Designing a minibinder for minor tail protein U

The target is minor tail protein U from Pasteurellaceae.

Target sequence: MKELGLIRRAVFDYLDDQIDGVDHYFCGHTVFLHDETDLPAICVFVDDAQTDDTDLCGAYWSAKLHIQVYLKSILPEDELDELMDAVIAKCEDFESEYLERFELSAVSYINDDKQAEWIIGAIQYDIAFYRKGAE

Starting binder sequence: PSAVTLFSMAQLIMFRIRRLKENGESPAESIAEMEEVIREAEAKGFYQGSNARLKEEHLKFIREHQ

Structure prediction before any mutation:
Amino acid sequence: MKELGLIRRAVFDYLDDQIDGVDHYFCGHTVFLHDETDLPAICVFVDDAQTDDTDLCGAYWSAKLHIQVYLKSILPEDELDELMDAVIAKCEDFESEYLERFELSAVSYINDDKQAEWIIGAIQYDIAFYRKGAE
Amino acid sequence: PSAVTLFSMAQLIMFRIRRLKENGESPAESIAEMEEVIREAEAKGFYQGSNARLKEEHLKFIREHQ
């Protein structure tokens, strides 16, 4: 969906090289992160797009935008908390012509119980947009 | 877990599989775990649409690390 691609790119471009301590930024899902060369990393992706049933033209859509912070560290979760807080603070000022809504809705942590040195901080925004040409 | 959480779990398992291979250890148990995560993510619809390519990449990773 073109609108999702534009939104994903806009958020990625806004974050790219903007978070102290993160040198690696990826637009879209990536399966090829290498923990020795590509971390700490930020990935931006979108899913779960659906139309609002109350919009007779199907013009108003909602989706979820995800910002994930990948970290390799022997330090406690405090290092990841700092990076995630920086992303959230940066996004407070984000504006886009493509978006009607951009609201923080979830924060979570994903660990591997078999390898404690890798952790993912997952940040979710609820987004809304008008689909061009939908009537 | 959500489909997005399952995708993230697969990424962490991929890091673990690479580490096991680098250390000369068997990745077999971790590969089986990744296969279960892929099946669960597919059941939740994660690999439909634009993400269909990601399933092939996950399976390619598994084949390359057997």

Every structure and binding outcome here comes from computation rather than experiment.

Does changing Q to Y at position 11, in the binder's first helix, make a better or a worse binder?

Result: Neither; predicted binding stays comparable. Glutamine hydrogen-bonds to the backbone of target T30 and rests against target Y70. Tyrosine keeps both and extends the backbone bonding through target L33, while binder F15 loses Y70. The starting design remains the reference for the next step.

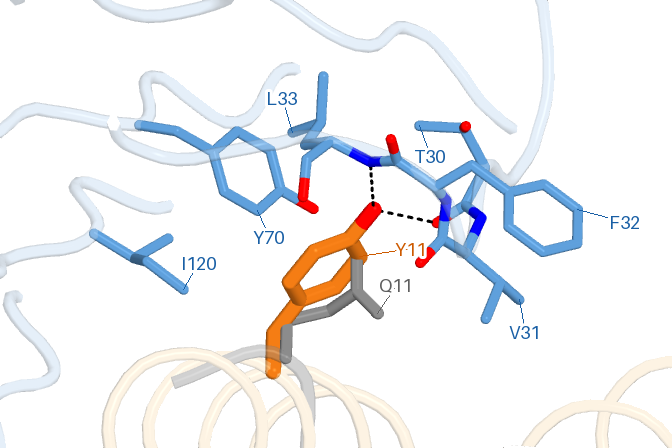
Q to Y at position 11 near target T30 to L33 and Y70, with the old side chain gray, the new one orange and target residues blue. Throughout, dashed lines are the polar contacts of just the one model drawn; the text counts only contacts that most of the models share.

Is binding lost with M to Q at position 14, in the same helix?

Result: No, it is predicted to be preserved. A nonpolar contact with target V31 becomes a hydrogen bond to its backbone, apparently an even trade. The change is not kept.

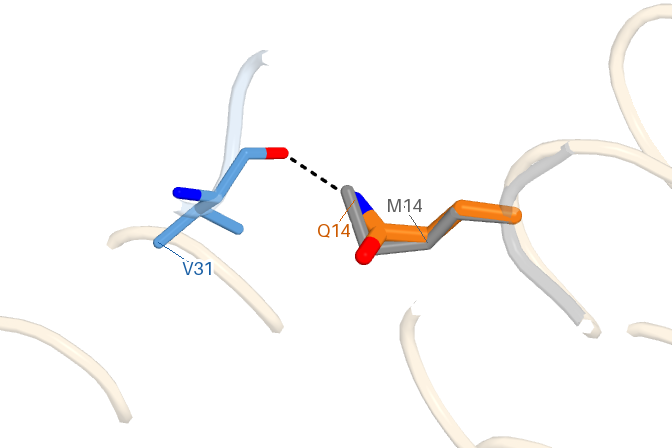
M to Q at position 14 beside target V31.

How is target recognition affected by L to F at position 12, F to M at 15 and H to Q at 58?

Result: Predicted recognition suffers greatly. Position 12 loses target I110, N111 and D112. Position 15, whose ring also reached target L33, D35, L39 and Y70, keeps only W118. Position 58, in the third helix, lets go of target V31. Any of these losses could matter, and the reference stands.

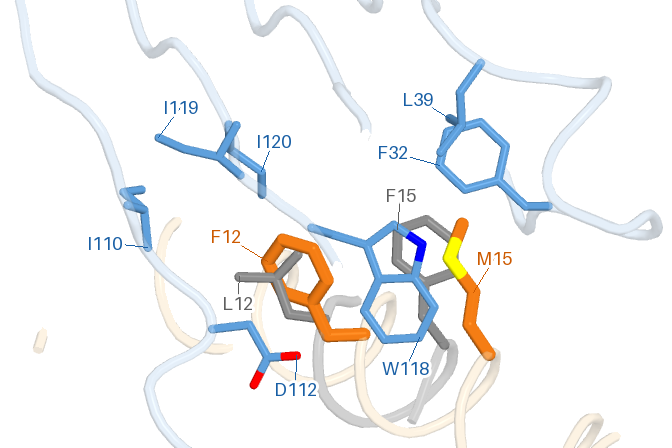
L to F at position 12 and F to M at 15, with target L39, I110, D112 and W118 to I120.

Is the binder better or worse with F to D at position 7, in the first helix?

Result: Far worse, by prediction, with no reliable bound arrangement. The ring lay against target H29 and V31, and a small charged group is probably costly to bury there. The change is dropped.

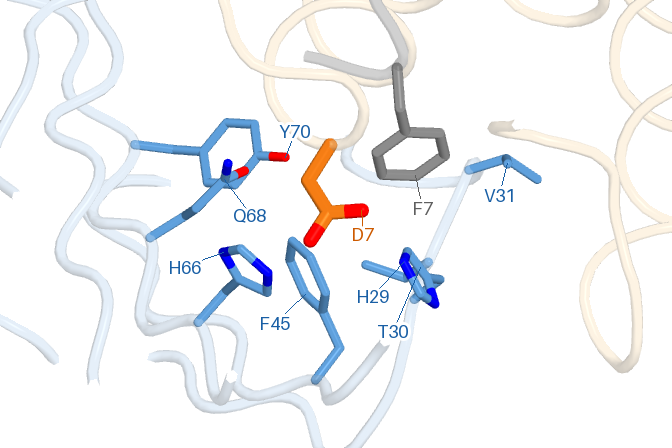
F to D at position 7, overlaid on the earlier design's pose near target H29, V31 and F45.

Is binding lost with M to Q at position 14, S to D at 26 and R to W at 53?

Result: No, predicted binding improves, and this becomes the reference. Q14 now meets target F32 and bonds to the backbone of target L33, as does binder Q11. In the third helix, W53 lies against target V31, where arginine only grazed target H29. Loop position 26 stays clear of the target. Q14 alone was neutral, so tryptophan may contribute, but its effect is not isolated.

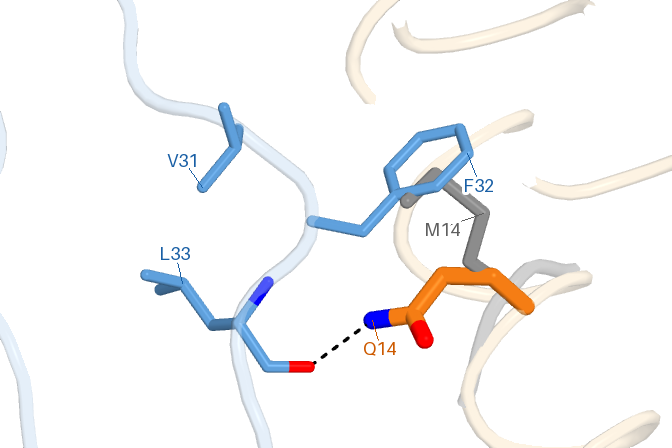
M to Q at position 14 beside target V31, F32 and L33.

What happens to recognition with R to K at position 18, E to R at 33 and F to Y at 61?

Result: It is predicted to fall sharply. K18 trades target H34 for salt bridges with D35 and E36, and binder position 33 switches its bridge from target K114 to D112. However, binder positions 10, 11 and 61 lose target F32. The new charge pairs seem unable to compensate, and the reference stays.

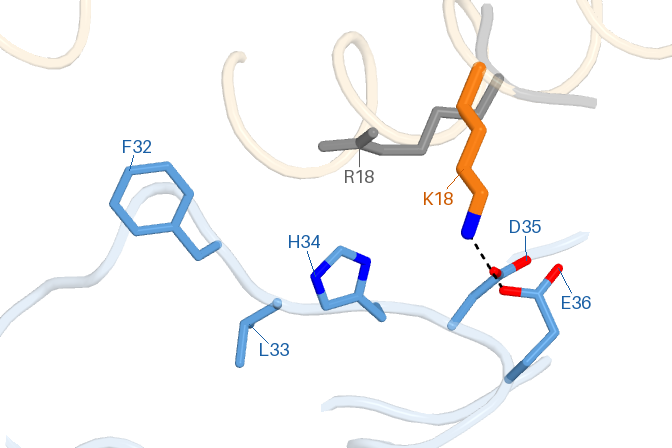
R to K at position 18 near target H34, D35 and E36.

Do S to V at position 8, L to Q at 12, R to W at 16 and E to D at 29 make a better or a worse binder?

Result: A much worse one in the model, which finds no dependable placement. Previously, binder S8 bonded to target Q68, binder L12 covered target I110, W118 and I120, and binder R16 paired with target D112. Polar glutamine on that nonpolar patch is one plausible cause. None of the changes is kept.

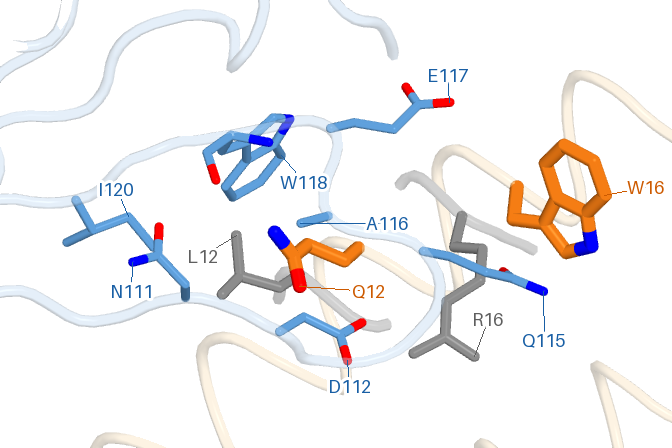
L to Q at position 12 and R to W at 16, near target D112, Q115, W118 and I120.

Is binding lost with F to Y at position 7?

Result: No, predicted binding is gained. The ring keeps target H29, adds target F45 and now hydrogen-bonds to the backbone of target T30. The hydroxyl likely supplies a polar anchor without sacrificing the aromatic surface that aspartate lacked. This is the new reference.

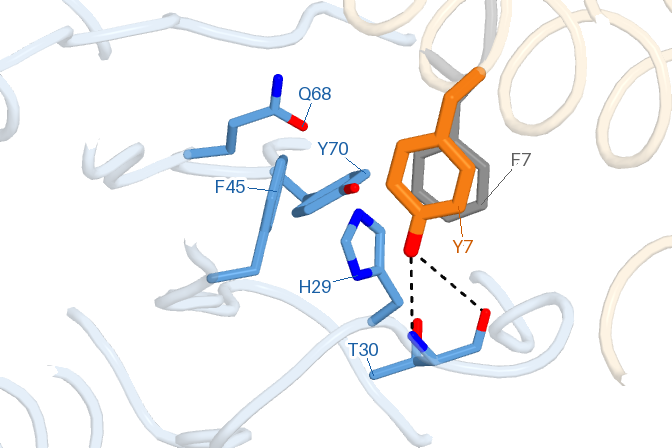
F to Y at position 7 with target H29, T30 and F45.

How does recognition respond to Q to R at position 14, H to S at 58 and F to H at 61?

Result: Computed recognition suffers badly. R14 adds a bond to the backbone of target V31, and H61 still meets target F32. Yet binder positions 10, 11 and 58 lose F32, and binder Q11 loses its bond to target L33. A looser hold on this loop may be responsible. The reference is unchanged.

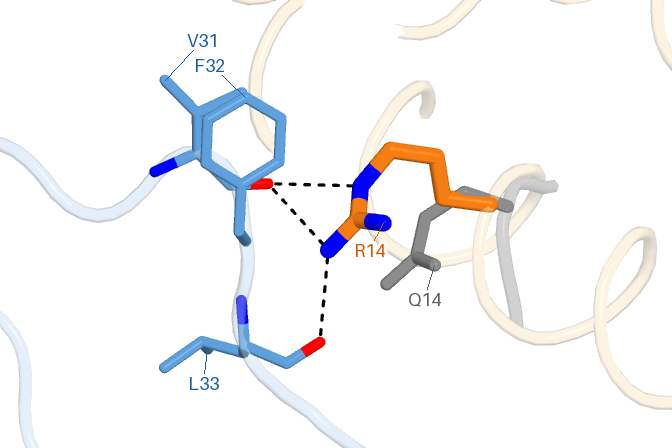
Q to R at position 14 beside target V31, F32 and L33.

Is the binder better or worse with T to W at position 5, Q to W at 11, H to Y at 58 and F to M at 61?

Result: Worse, as predicted. W5 makes fuller contact with target I110, and W11 reaches target L39 and I120 but forfeits glutamine's backbone bonds. Positions 11, 58 and 61 all leave target F32. Added bulk apparently does not repay these losses, so the changes are discarded.

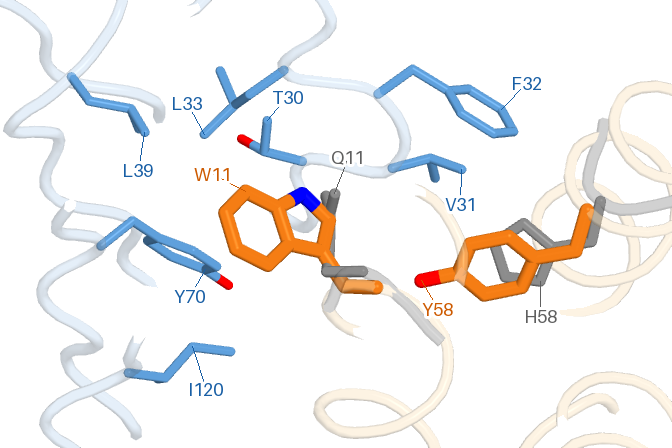
Q to W at position 11 and H to Y at 58, around target V31 to L33, L39 and Y70.

Is binding lost with Q to L at position 11, L to F at 12, F to Y at 46 and E to L at 57?

Result: Yes, predicted binding declines steeply. Leucine at 11 cannot hydrogen-bond through its side chain, loop residue Y46 leaves target H29, and binder Y7 loses target T30 and F45. F12 and L57 retain their predecessors' contacts. Blame cannot be assigned to one change, and the reference holds.

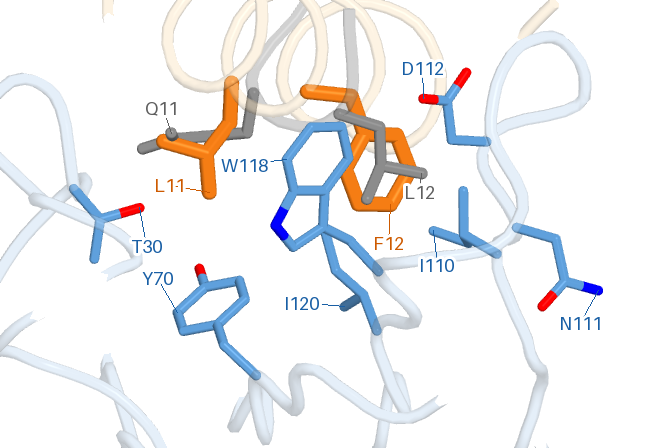
Q to L at position 11 and L to F at 12, with target T30, Y70, I110, W118 and I120.

What do S to A at position 8, A to L at 10, R to Y at 18 and A to L at 41 do to recognition?

Result: Predicted recognition improves, and all are carried into the reference. A8 gives up the bond to target Q68 but touches I120 as well as I110, nonpolar neighbours that plausibly suit a methyl group. Binder loop residue S50 gains a bond to target D48. L10 only brushes target F32, and Y18 and L41 have no lasting contact, so the contacts explain the gain only partly.

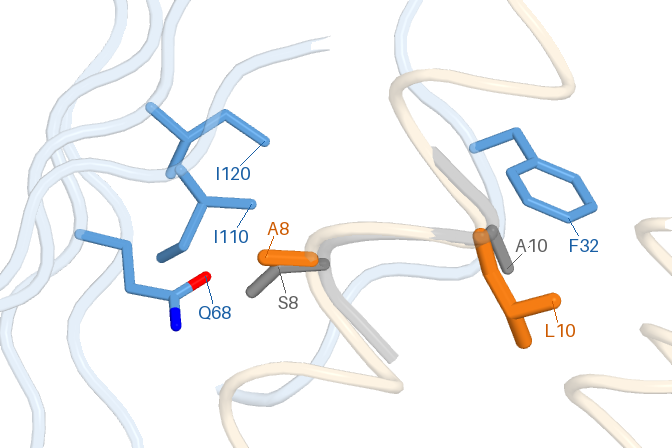
S to A at position 8 and A to L at 10, with target F32, Q68, I110 and I120.

Does R to P at position 16 make a better or a worse binder?

Result: Neither; the prediction is comparable, although proline often disturbs helices. Arginine paired with target D112 but sat near the like charge of target K114. Proline removes both interactions and touches target Q115 and W118, so the effects may cancel. Arginine stays.

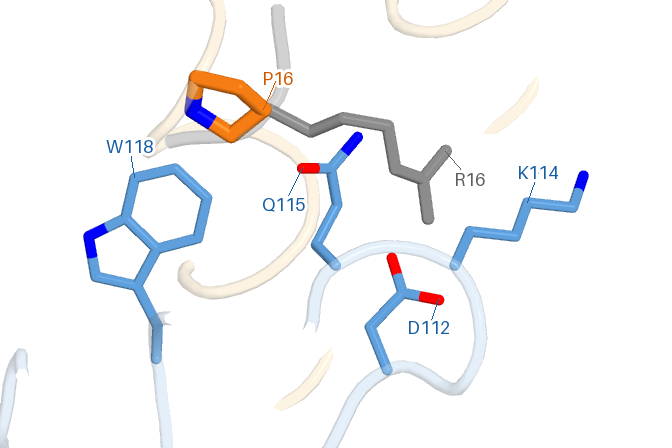
R to P at position 16 near target D112, K114, Q115 and W118.

Is binding lost with Q to I at position 11?

Result: Yes, predicted binding declines. Isoleucine keeps target Y70 and I120 but loses F32 and L33, including the backbone bond. Since tyrosine bonded to this loop and was tolerated, the position appears to need a polar tip that reaches the target backbone. Glutamine stays.

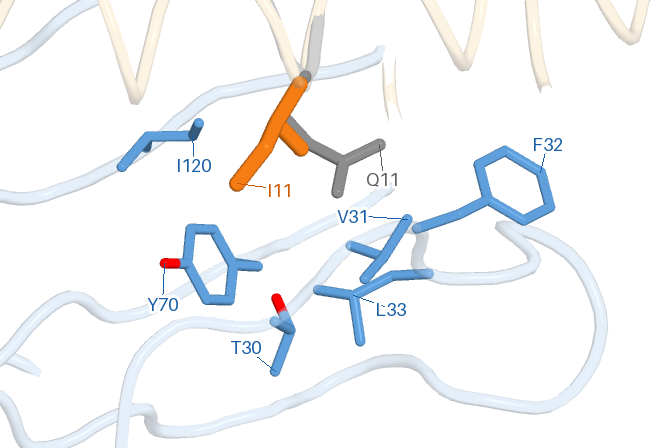
Q to I at position 11 among target F32, L33, Y70 and I120.

How is recognition affected by F to V at position 15, W to E at 53 and H to F at 58?

Result: It is predicted to suffer heavily. The shorter V15 loses target L33, H34 and L39, E53 leaves target V31, and position 58 shifts from target F32 to V31. Thinner nonpolar coverage of this loop is a likely cause. The reference stands.

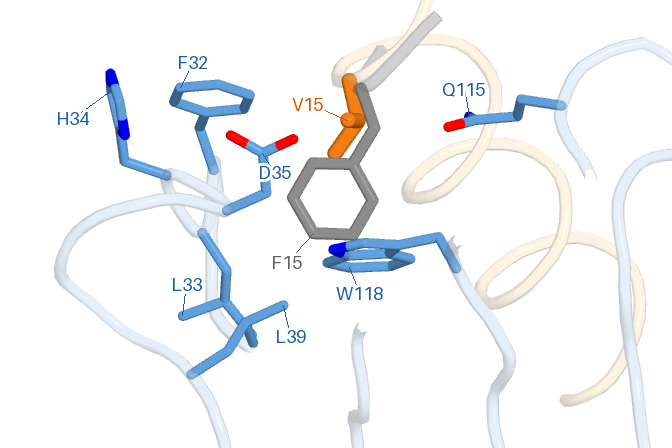
F to V at position 15 near target L33, H34, D35, L39 and W118.

Is the binder better or worse with H to V at position 58?

Result: Worse in the model. Valine still touches target F32, while binder L54 loses target V31. Histidine may help seat the third helix, though these contacts explain little. The change is not adopted.

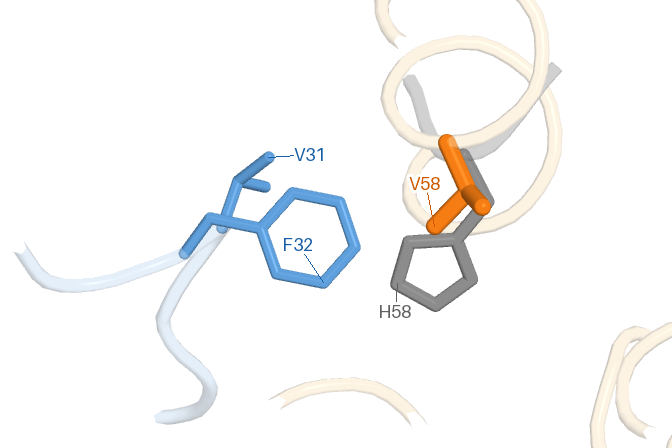
H to V at position 58 beside target V31 and F32.

Is binding lost with L to E at position 10, R to E at 16, E to Y at 33 and W to D at 53?

Result: Yes, the predicted loss is large, and no trustworthy complex emerges. Acids replace the side chains beside target F32, V31 and the negative D112, and binder position 33 can no longer form its salt bridge with target K114. Repulsion and buried charge could both contribute. The reference is retained.

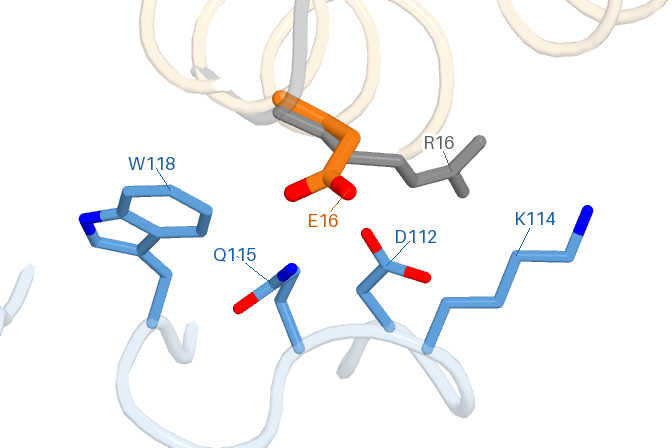
R to E at position 16, overlaid on the earlier design's pose near target D112 and K114.

What does L to Y at position 12 do to recognition?

Result: Predicted recognition suffers. Tyrosine keeps target I110, N111 and D112 but loses W118 and I120, and binder R19 loses its salt bridge with target D35. Leucine seems to fit this patch better than a long, polar-tipped ring, and it stays.

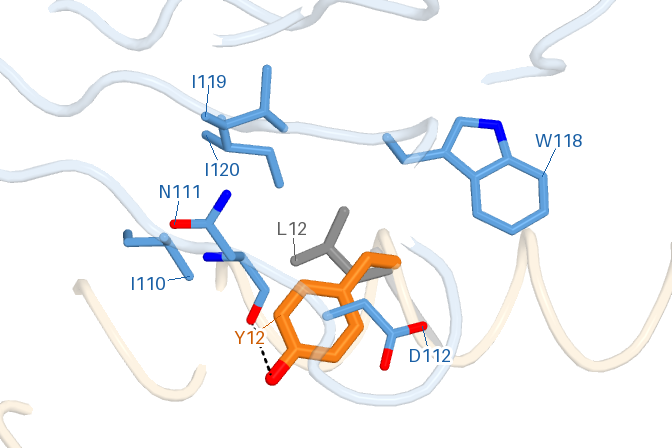
L to Y at position 12 with target I110, D112, W118 and I120.

The best design is therefore the reference, predicted to bind far better than the start. It carries Y7, A8, L10, Q14, Y18, D26, L41 and W53.

Final binder sequence: PSAVTLYAMLQLIQFRIYRLKENGEDPAESIAEMEEVIRELEAKGFYQGSNAWLKEEHLKFIREHQ

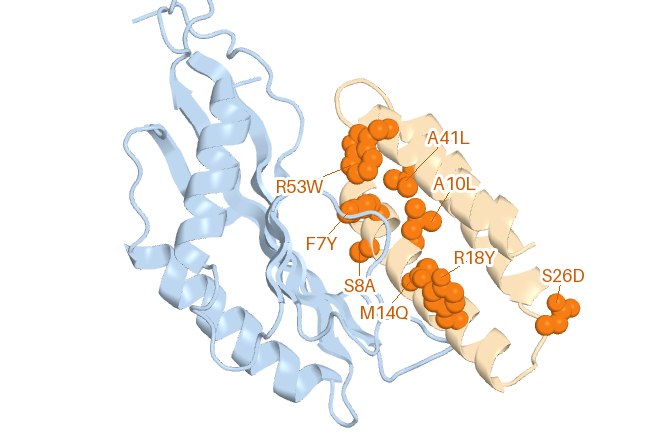
The final complex, with the target pale blue, the binder pale orange and side chains that differ from the start as orange spheres.

So what does this target want? The predictions favor a first helix that combines nonpolar contact with hydrogen bonds to the target's H29 to L33 loop. That means tyrosine at binder position 7, a backbone-bonding residue such as glutamine at 11, leucine at 12 against target I110, W118 and I120, and histidine at 58 in the third helix. With less certainty, since their changes came in groups, they favor alanine at 8, phenylalanine at 15, and tryptophan at 53 and phenylalanine at 61 against target V31 and F32. Binder R19, E29 and E33 supply salt bridges, while the one at position 16 appears dispensable.

The predictions disfavor aspartate at binder position 7, side chains at 11 that miss the target backbone, aromatic rings at 12, and trading the hold on target F32 for extra salt bridges.